The target is ubiquitin-conjugating enzyme E2 Z from Ixodidae.

Target sequence: MSSPRTDNWDPLAYMDQVPTSQCLQRLQRDIADFHANPLPGLFISPEEGNVTKLHALVVGPAGTPYEGGFFQFLMKFPPDYPISPPRVRIVTTDAGRVAFNPNLYASGKVCLSILGTWFGPAWSPVQGLESVLISVQSLVSEKPYHNEPAFAQLERSPGDAKRYDDFIQHETIRVAVCGMVEAALRDNPECPKAFREEILKAFAENCGKFEDIANNLHRTNTMMYNVLAAAAGVFQYETLLTRLRALKKEVNDKIEAAAAAKRNDQIAADIPAPAAGQGN

Starting minibinder sequence: MSEDERFFEEVLASLAEKLGITDDDVDDFLENVDPRELERALESFDGIDEFRRRWKSMSPDKRREVIQLLSRSPLYFDLFRQILRFPAYNR

Folding the sequences together gives this model.
């Protein structure tokens, strides 16, 4: 039996692929269609000068352990798109330390059947950008422990699904909220400019929820278990609460500074121009 | 060790040998495997249909016991998880 291996899944290994006009035509239509009818919690930022390098942001749905987290993905569209699917990488991994779902590896690998990285129905050329975004979003909006097929209808040990939810919730706040807000505040080039404003706005609106979670849990949880990786750590909600409060102030200050600058620009633009009538 | 548990270990050991996988390279293999090629390879692998039939017929308590046994070997547990990811469970 020959080794059942595939080509490299990682878009980073294919960034130099040159697009065809067919790829660009279809992808530009997909991008325009997304902007015409945007989906809640999904954002895109194609790279200037090369739309085949496309960043996506997925906001964790309410009622999940991912709630309000900012999960960034990198996509590279192949020259024969839409015949072949894009390659997709999750960027939000705390430098390779956190796997947010059985199908979201700490290495950045995203396991979906339509990407050729998971079992199930293969990609079809009638699918496109929106299909990929919806499929990626579905990974952060389900009961994550039970996404592992061996545990689809059971727990290895009683309470493991809850322990995994608690791990994901903590890491979502630490990495996908605090870390992403800090990246946006510091203009980290890995965070596209278009996402920075959305991240800061959403955080300002939702910070109270994260503060409440951290305040309620800072005294009650000491051991944190990633039960799918057989790994343990310590819940750090006291530290996260302090971090969230500092970020709340810094974000609000930045939003107010931007609003003040915009008012000053409007005031300058409203200064009447000298009369142009000398030309009659 | 139950007869079912011995059967699962024997099938996984044989599969590991056939695929040429050891504890040292199982993570790299699983990250890079083509799931469609692996599915085809496993469909022809002796014992795989009985493996799945036994797994599907087990009570939750017995499944838990099998999982706990296999968790002692990262190689066997990771291969076990790959088998259960087959679309064949969607028939």
């Amino acid at each position: 039996m020959s080794s059942p291996r595939t080509d490299n899944w990682d878009p980073l290994a294919y960034m130099d692929q040159v697009p065809t006009s067919q790829c660009l035509q279809r992808l530009q239509r997909d991008i325009a269609d997304f902007h015409a009818n945007p989906l809640p919690g999904l954002f895109i930022s194609p790279e200037e000068g090369n739309v085949t390098k496309l960043h996506a942001l997925v906001v964790g749905p309410a009622g999940t352990p991912y709630e309000g987290g900012f999960f960034q993905f990198l996509m590279k569209f192949p020259p024969d798109y839409p015949i072949s699917p894009p390659r997709v990488r999750i960027v939000t991994t705390d430098a390779g330390r956190v796997a947010f779902n059985p199908n979201l590896y700490a290495s950045g690998k995203v396991c979906l059947s339509i990407l050729g990285t998971w079992f199930g129905p293969a990609w079809s050329p009638v699918q496109g950008l929106e299909s990929v975004l919806i499929s990626v979003q579905s990974l952060v909006s389900e009961k994550p422990y039970h996404n592992e097929p061996a545990f689809a209808q059971l727990e290895r040990s009683p309470g493991d699904a809850k322990r995994y939810d608690d791990f994901i919730q903590h890491e979502t706040i630490r990495v996908a909220v605090c870390g992403m807000v800090e990246a946006a505040l510091r203009d980290n080039p890995e965070c596209p400019k278009a996402f920075r404003e959305e991240i800061l706005k959403a955080f300002a609106e939702n910070c109270g929820k994260f503060e409440d979670i951290a305040n309620n849990l800072h005294r009650t949880n000491t051991m944190m278990y990633n039960v799918l990786a057989a790994a343990a750590g310590v819940f750090q909600y006291e530290t996260l609460l302090t971090r969230l409060r500092a970020l709340k102030k810094e974000v609000n200050d930045k939003i107010e500074a931007a609003a003040a600058a915009k008012r000053n620009d409007q005031i300058a633009a409203d200064i009447p121009a000298p009369a142009a009538g000398q030309g009659n | 060790m139950s007869e079912d548990e011995r059967f699962f270990e024997e099938v996984l050991a044989s599969l590991a040998e056939k695929l040429g996988i050891t504890d040292d390279d199982v993570d790299d293999f699983l990250e890079n495997v083509d799931p469609r090629e692996l599915e085809r390879a496993l469909e022809s692998f002796d014992g795989i249909d009985e493996f799945r039939r036994r797994w599907k017929s087990m009570s939750p308590d017995k499944r838990r016991e099998v999982i706990q046994l296999l968790s002692r070997s990262p190689l066997y547990f990771d291969l076990f998880r790959q088998i259960l990811r087959f679309p064949a469970y969607n028939r």

Every structure here was modelled, and every binding outcome is a prediction drawn from those models rather than a measurement.

## Variant 1: E31Y, L38F, Q68E, R81H

In the model, E31Y, L38F, Q68E and R81H together appeared to leave the binder worse at binding, so the starting design remained the baseline. The binder's Glu31 had hydrogen-bonded to target Ser107 and Lys109, Leu38 had rested on target Pro4, Gln68 had bonded to the backbone of target Arg156, and Arg81 had formed a salt bridge with target Glu148. The variant could not be placed reliably, leaving its contacts unknown and the blame unassigned.

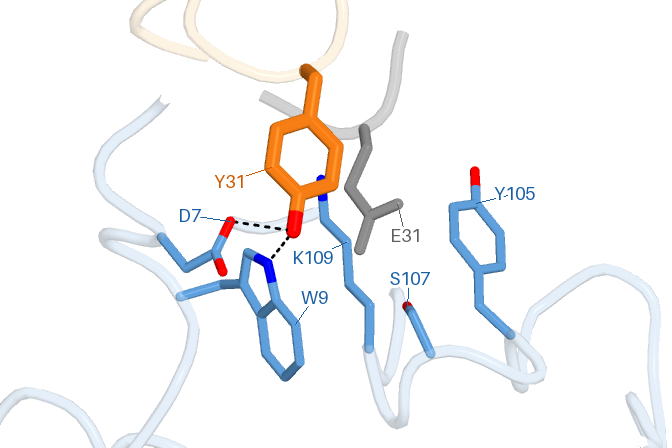
E31Y near target Tyr105, Ser107 and Lys109, with the old side chain gray, the new one orange and target residues blue. These views use one predicted model apiece and draw its polar contacts as dashes; a bond that most other predictions lack is treated as absent in the text.

## Variant 2: F29K, P60A, R63K, R81I

When F29K, P60A, R63K and R81I were introduced, the predicted verdict was improvement, and this became the baseline. Binder Ile81 gave up the salt bridge but stayed against target Glu148 and also reached Phe151, a plausible partner for a nonpolar side chain. Lys63 kept the contact with target Leu154, Lys29 let go of target Pro4, and position 60 stayed off the interface. The new packing may have helped, though no change was tested alone.

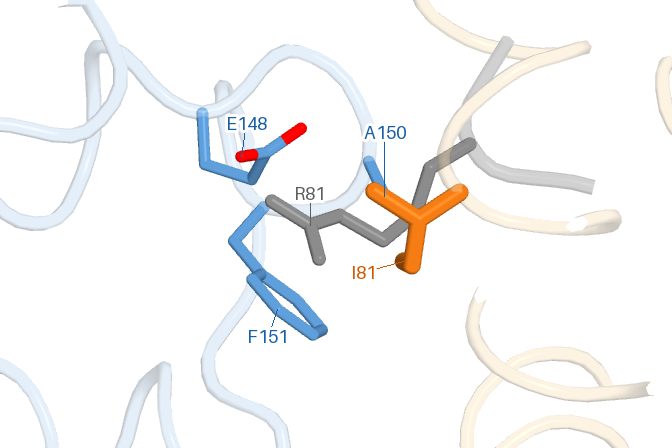
R81I beside target Glu148, Ala150 and Phe151.

## Variant 3: I67Y, F77D, L84W, R85E

With I67Y, F77D, L84W and R85E, the modelled association seemed to deteriorate sharply, and all were dropped. In the baseline, binder Ile67 and Phe77 lay against target Phe151 and Arg156, Leu84 covered target Ala150, and Arg85 paired with target Glu148. No trustworthy pose emerged for the variant. Placing carboxylates beside an aromatic ring and an acidic residue could have been costly, as could the added bulk at 67 and 84.

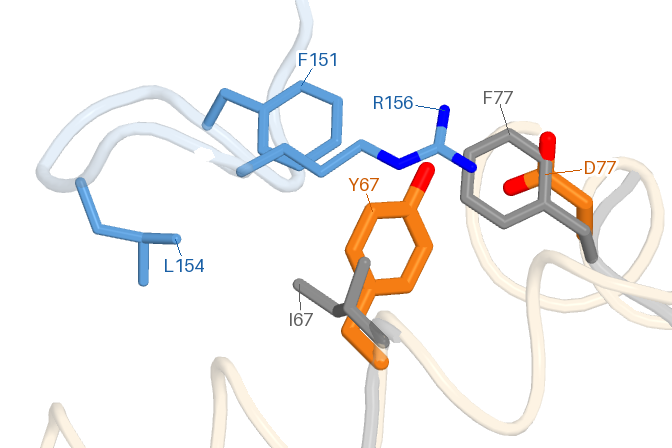
I67Y and F77D laid onto the earlier design's pose, near target Phe151, Leu154 and Arg156.

## Variant 4: F80L

With F80L in place, predicted binding rose, and the change joined the baseline. Neither side chain at binder position 80 touched the target consistently, and the only difference elsewhere was that binder Asn32 left target Arg5. The contacts do not explain the gain; perhaps the smaller leucine let the binder's helices settle differently.

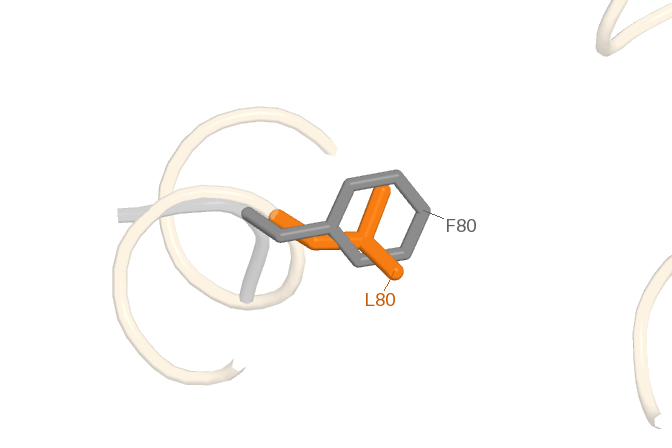
F80L, with no target residue close enough to draw.

## Variant 5: I21V

The prediction marked I21V as strongly affinity-reducing, and Ile21 was kept. This binder loop position made no lasting contact with the target before or after, so the interface offers no explanation. Valine is only one carbon smaller, which suggests that the binder's own packing may be sensitive here.

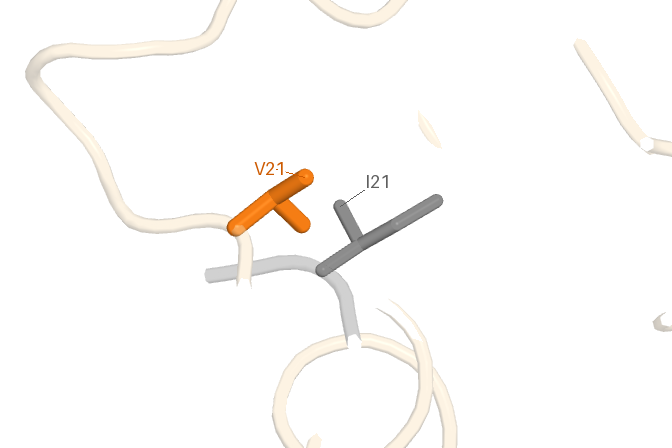
I21V, with no target residue within drawing range.

## Variant 6: V33I, A41L, E43R

The thing to know about V33I, A41L and E43R is that together they greatly weakened the computed interaction, leaving the baseline as it was. Binder Val33, in a loop, had grazed target Lys109, whereas none of the new side chains engaged the target. The main losses lay elsewhere: binder Gln68 and Arg85 lost hydrogen bonds to target Arg156 and Tyr105, respectively, and Ile81 came away from target Glu148. That suggests an indirect disturbance, transmitted from the loop or helix 3.

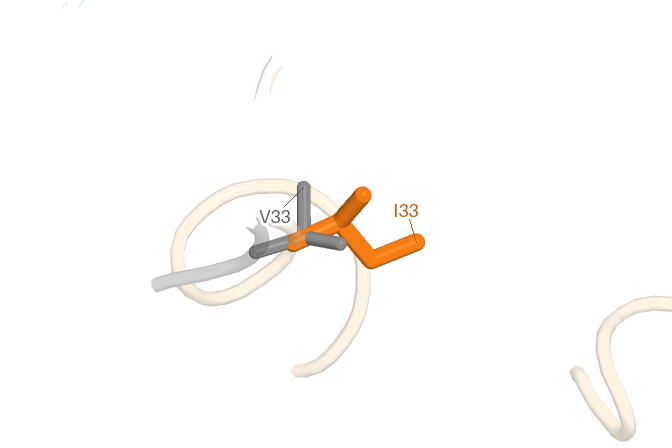
V33I, with no target residue near enough to show.

## Variant 7: E31N, V33Y, F77W

In the model, E31N, V33Y and F77W appeared to make the binder far worse at binding, and they were discarded. Binder Glu31 had leaned on target Tyr105 while hydrogen-bonding to Ser107 and Lys109, and binder Phe77 had met target Phe151 and Arg156. The shorter asparagine may not have reached as far, or the larger rings at 33 and 77 may not have fitted. The variant's placement was too uncertain to tell.

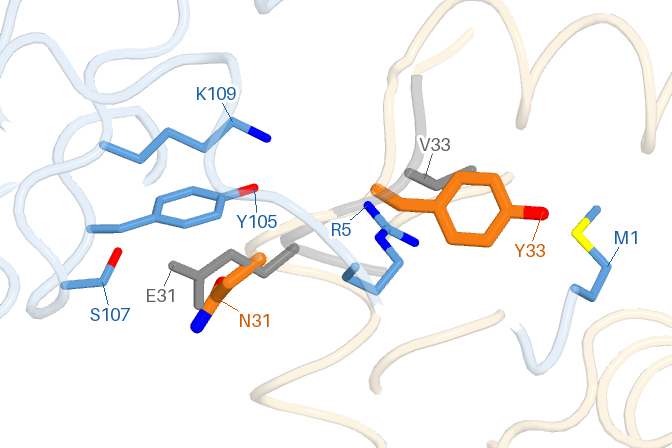
E31N and V33Y near target Arg5, Tyr105, Ser107 and Lys109.

## Variant 8: D27E, Y76L, F86Y, P87F

Once D27E, Y76L, F86Y and P87F were introduced, the computed verdict was improvement, giving a new baseline. Binder Tyr86 stayed on target Phe119, Phe87 lost the contact proline had made there, and Glu27 and Leu76 remained clear of the target.

Binder helix 3 meanwhile engaged further, with Leu38 and Glu39 meeting target Phe119 and Pro35 regaining target Gly116. Fuller enclosure of the Phe119 ring may have outweighed the loss of binder Ile67 and Phe77 from target Phe151, and of the Gln68 hydrogen bond. Which change brought this about is unresolved.

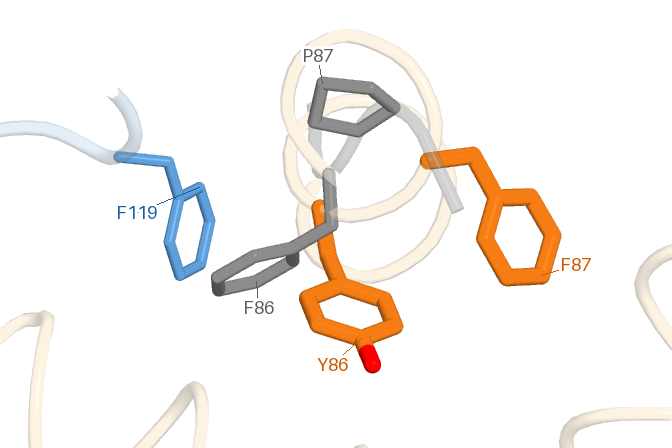
F86Y and P87F beside target Phe119.

## Variant 9: E39Q

With E39Q, the predicted association seemed to hold, and the baseline kept Glu39. Glutamine at this helix 3 position lay against target Phe119 just as glutamate had. The two are similar in shape, so the contact probably owed little to the negative charge.

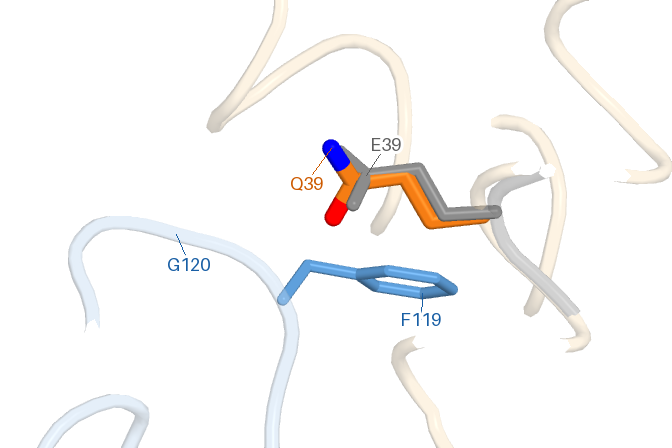
E39Q next to target Phe119 and Gly120.

## Variant 10: P35I, L84Y, Y86S

With P35I, L84Y and Y86S in place, modelled binding fell steeply, and none was retained. Binder Ile35 kept target Thr117 and Trp118 but traded Gly116 for Phe119. Binder Tyr84 reached target Pro149 as well as Ala150, and Ser86 still touched target Phe119. Elsewhere, Ile67 regained target Phe151 while Lys63 lost target Leu154. These exchanges hardly account for so large a fall, although losing proline's rigidity or the broad ring at 86 might.

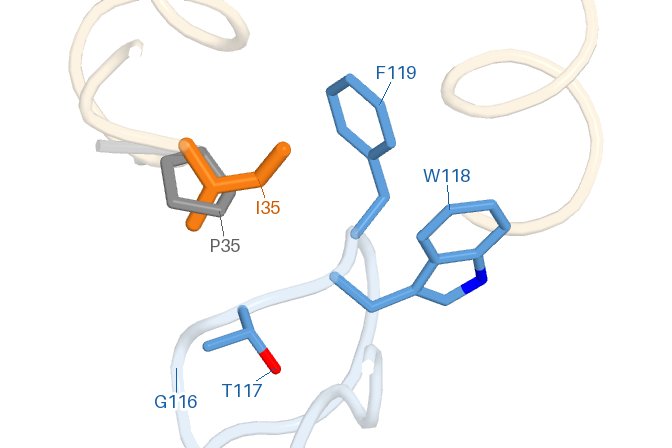
P35I along target Gly116, Thr117, Trp118 and Phe119.

## Variant 11: E43R, A60V, L84I

The combination of E43R, A60V and L84I was predicted to be affinity-enhancing and became the baseline. Binder Val60 settled against target Leu154, which alanine had only brushed, and Ile84 spanned target Pro149 and Ala150. Binder Ile67 gained target Phe151 and Leu154, and Gln68 recovered its bond to the backbone of target Arg156, though Phe77 lost touch with that residue.

Branched nonpolar side chains plausibly suited this largely hydrophobic stretch. Arg43 made no lasting target contact and had also appeared in the much poorer variant 6, so its own effect is unclear.

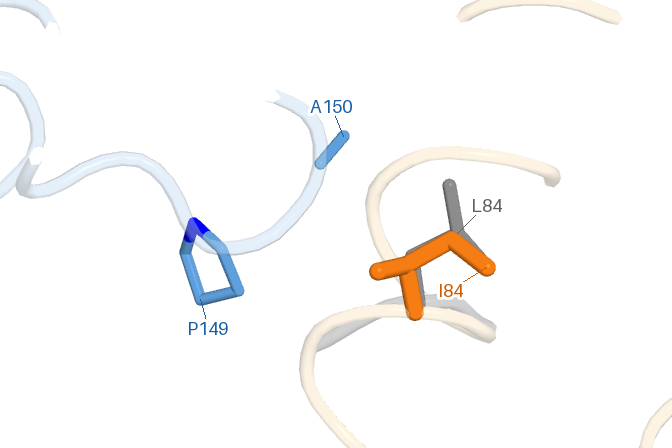
L84I beside target Pro149 and Ala150.

## Variant 12: Q82R

What stood out about Q82R was that it severely weakened the predicted interaction, so Gln82 stayed. Both side chains only skimmed target Phe119 from helix 6. However, binder Pro35 lost target Gly116 and Trp118, while Phe77 regained target Arg156. The longer, charged arginine may have unsettled the way helix 3 met the target.

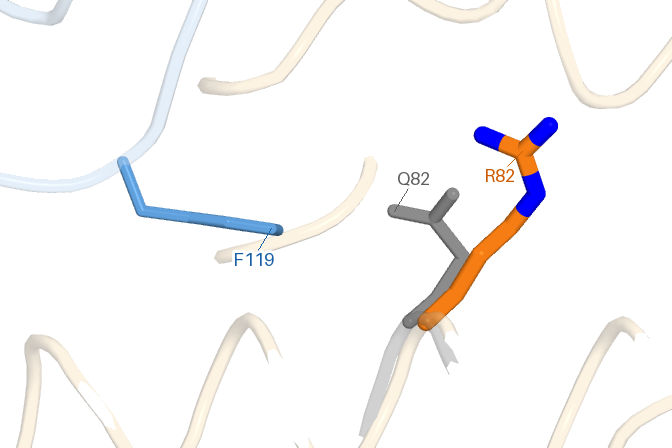
Q82R near target Phe119.

## Variant 13: K29F, P35M, V60E, Y86F

In the model, K29F, P35M, V60E and Y86F appeared to leave the binder much worse at binding, and the baseline stood. The pose shifted, and none of the new side chains held on to the target. Contacts from positions 35, 60 and 86 vanished, along with binder Asp28's salt bridge to target Arg5 and Ile67's packing against target Phe151 and Leu154. Removing Pro35 and putting a charge beside target Leu154 are reasonable suspects, but neither was isolated.

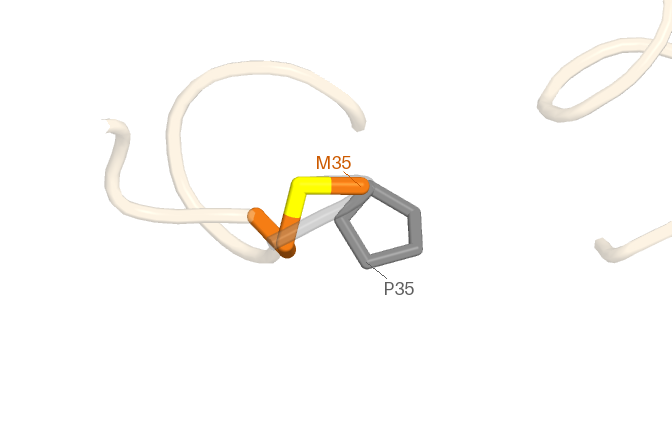
P35M with the old binder laid onto the new pose, and no target residue close enough to draw.

## Variant 14: E37D, L42R, Y89I

When E37D, L42R and Y89I were introduced, the predicted verdict was heavy impairment, and they were set aside. Binder Ile89 kept target Trp118 and Phe119 but lost Gly120, Arg42 gave up leucine's light touch on target Phe119, and Asp37 grazed the target's N-terminus. The binder shifted, losing the Asp28 salt bridge and the Glu31 hydrogen bonds and bringing its Arg36 near target Arg5. Those losses and the like-charge approach probably outweighed new packing by binder Phe77 and Ile81.

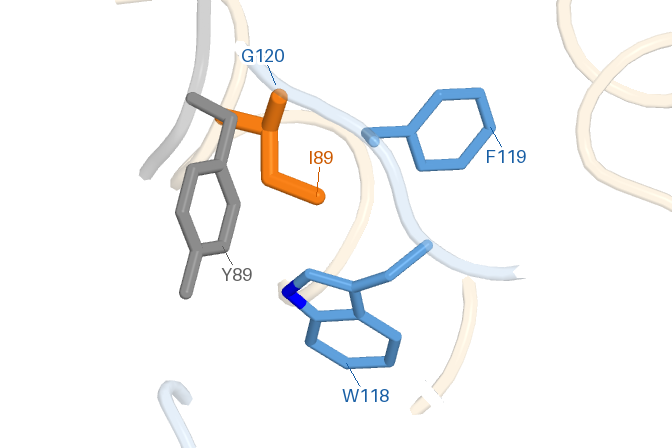
Y89I against target Trp118, Phe119 and Gly120.

## Variant 15: R85V

With R85V alone, the computed association seemed to deteriorate drastically, and Arg85 was retained. This helix 6 arginine had lain against target Trp118, Phe119 and Pro149 while forming a salt bridge with Glu148. Valine offers neither that reach nor that charge, which probably explains why the variant found no dependable position on the target.

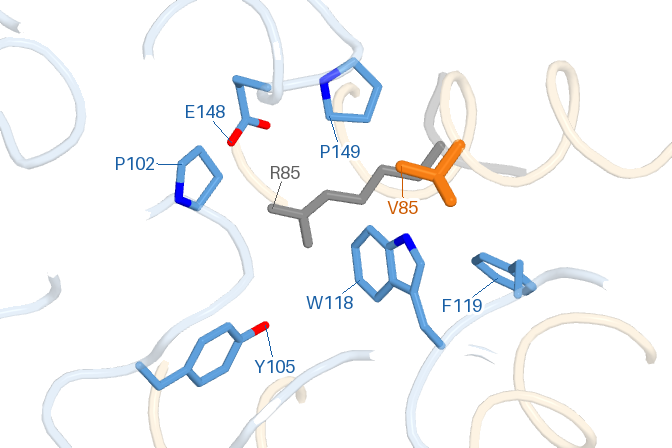
R85V among target Tyr105, Trp118, Phe119, Glu148 and Pro149.

## Variant 16: V33A

The thing to know about V33A is that it left the predicted interaction about the same, so the baseline kept Val33. Valine in this binder loop had no persistent target contact, and alanine only brushed target Lys109. The position evidently tolerated a smaller side chain.

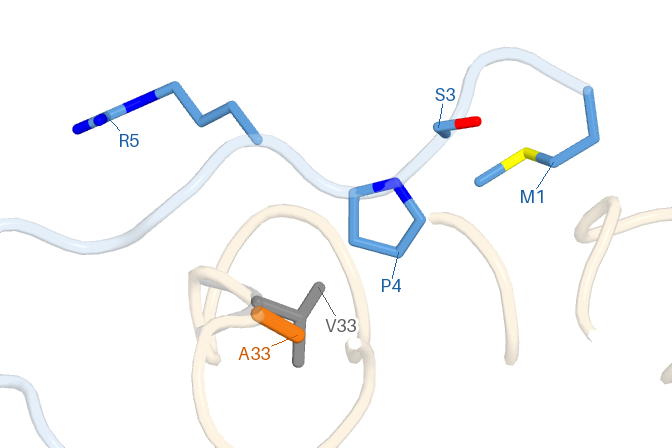
V33A near target Met1, Ser3, Pro4 and Arg5.

## What the predictions favor

The best design was variant 11, predicted to bind far better than the start and to form a confidently modelled interface. It carried D27E, F29K, E43R, P60V, R63K, Y76L, F80L, R81I, L84I, F86Y and P87F.

Final sequence: MSEDERFFEEVLASLAEKLGITDDDVEDKLENVDPRELERALRSFDGIDEFRRRWKSMSVDKKREVIQLLSRSPLLFDLLIQIIRYFAYNR

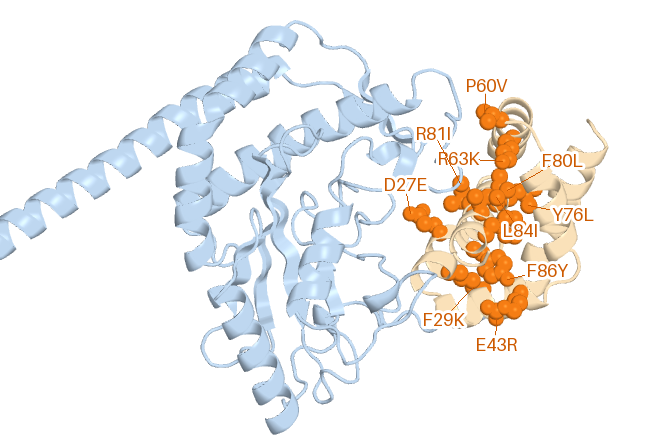
The final complex, with the target pale blue, the binder pale orange and side chains that differ from the start as orange spheres.

The predictions favor a binder that surrounds the target's Gly116 to Gly120 loop, especially Phe119. Binder Pro35, Leu38 and Glu39 did this from helix 3, and the aromatic Tyr86 and Tyr89 from helix 6, with glutamine serving equally at 39. The clearest interface preference is for the long, positive Arg85, which linked that loop to target Glu148.

Along target Pro149 to Leu154, the models favor nonpolar side chains at binder positions 60, 67, 77 and 84, although this evidence came from grouped changes. Polar residues completed the interface: binder Arg64, Gln68 and Ser71 hydrogen-bonded to target Glu155 or Arg156, Glu31 bonded to target Ser107 and Lys109, and Asp28 paired with target Arg5.

Single changes argue against valine at binder positions 85 and 21 and arginine at 82. Grouped changes argue more tentatively against replacing Glu31 or Pro35, shrinking the rings at 86 and 89, or putting acids against the hydrophobic stretch. Positions away from the target also mattered, with Ile21 and Leu80 each favored for predicted binding despite making no lasting contact with it.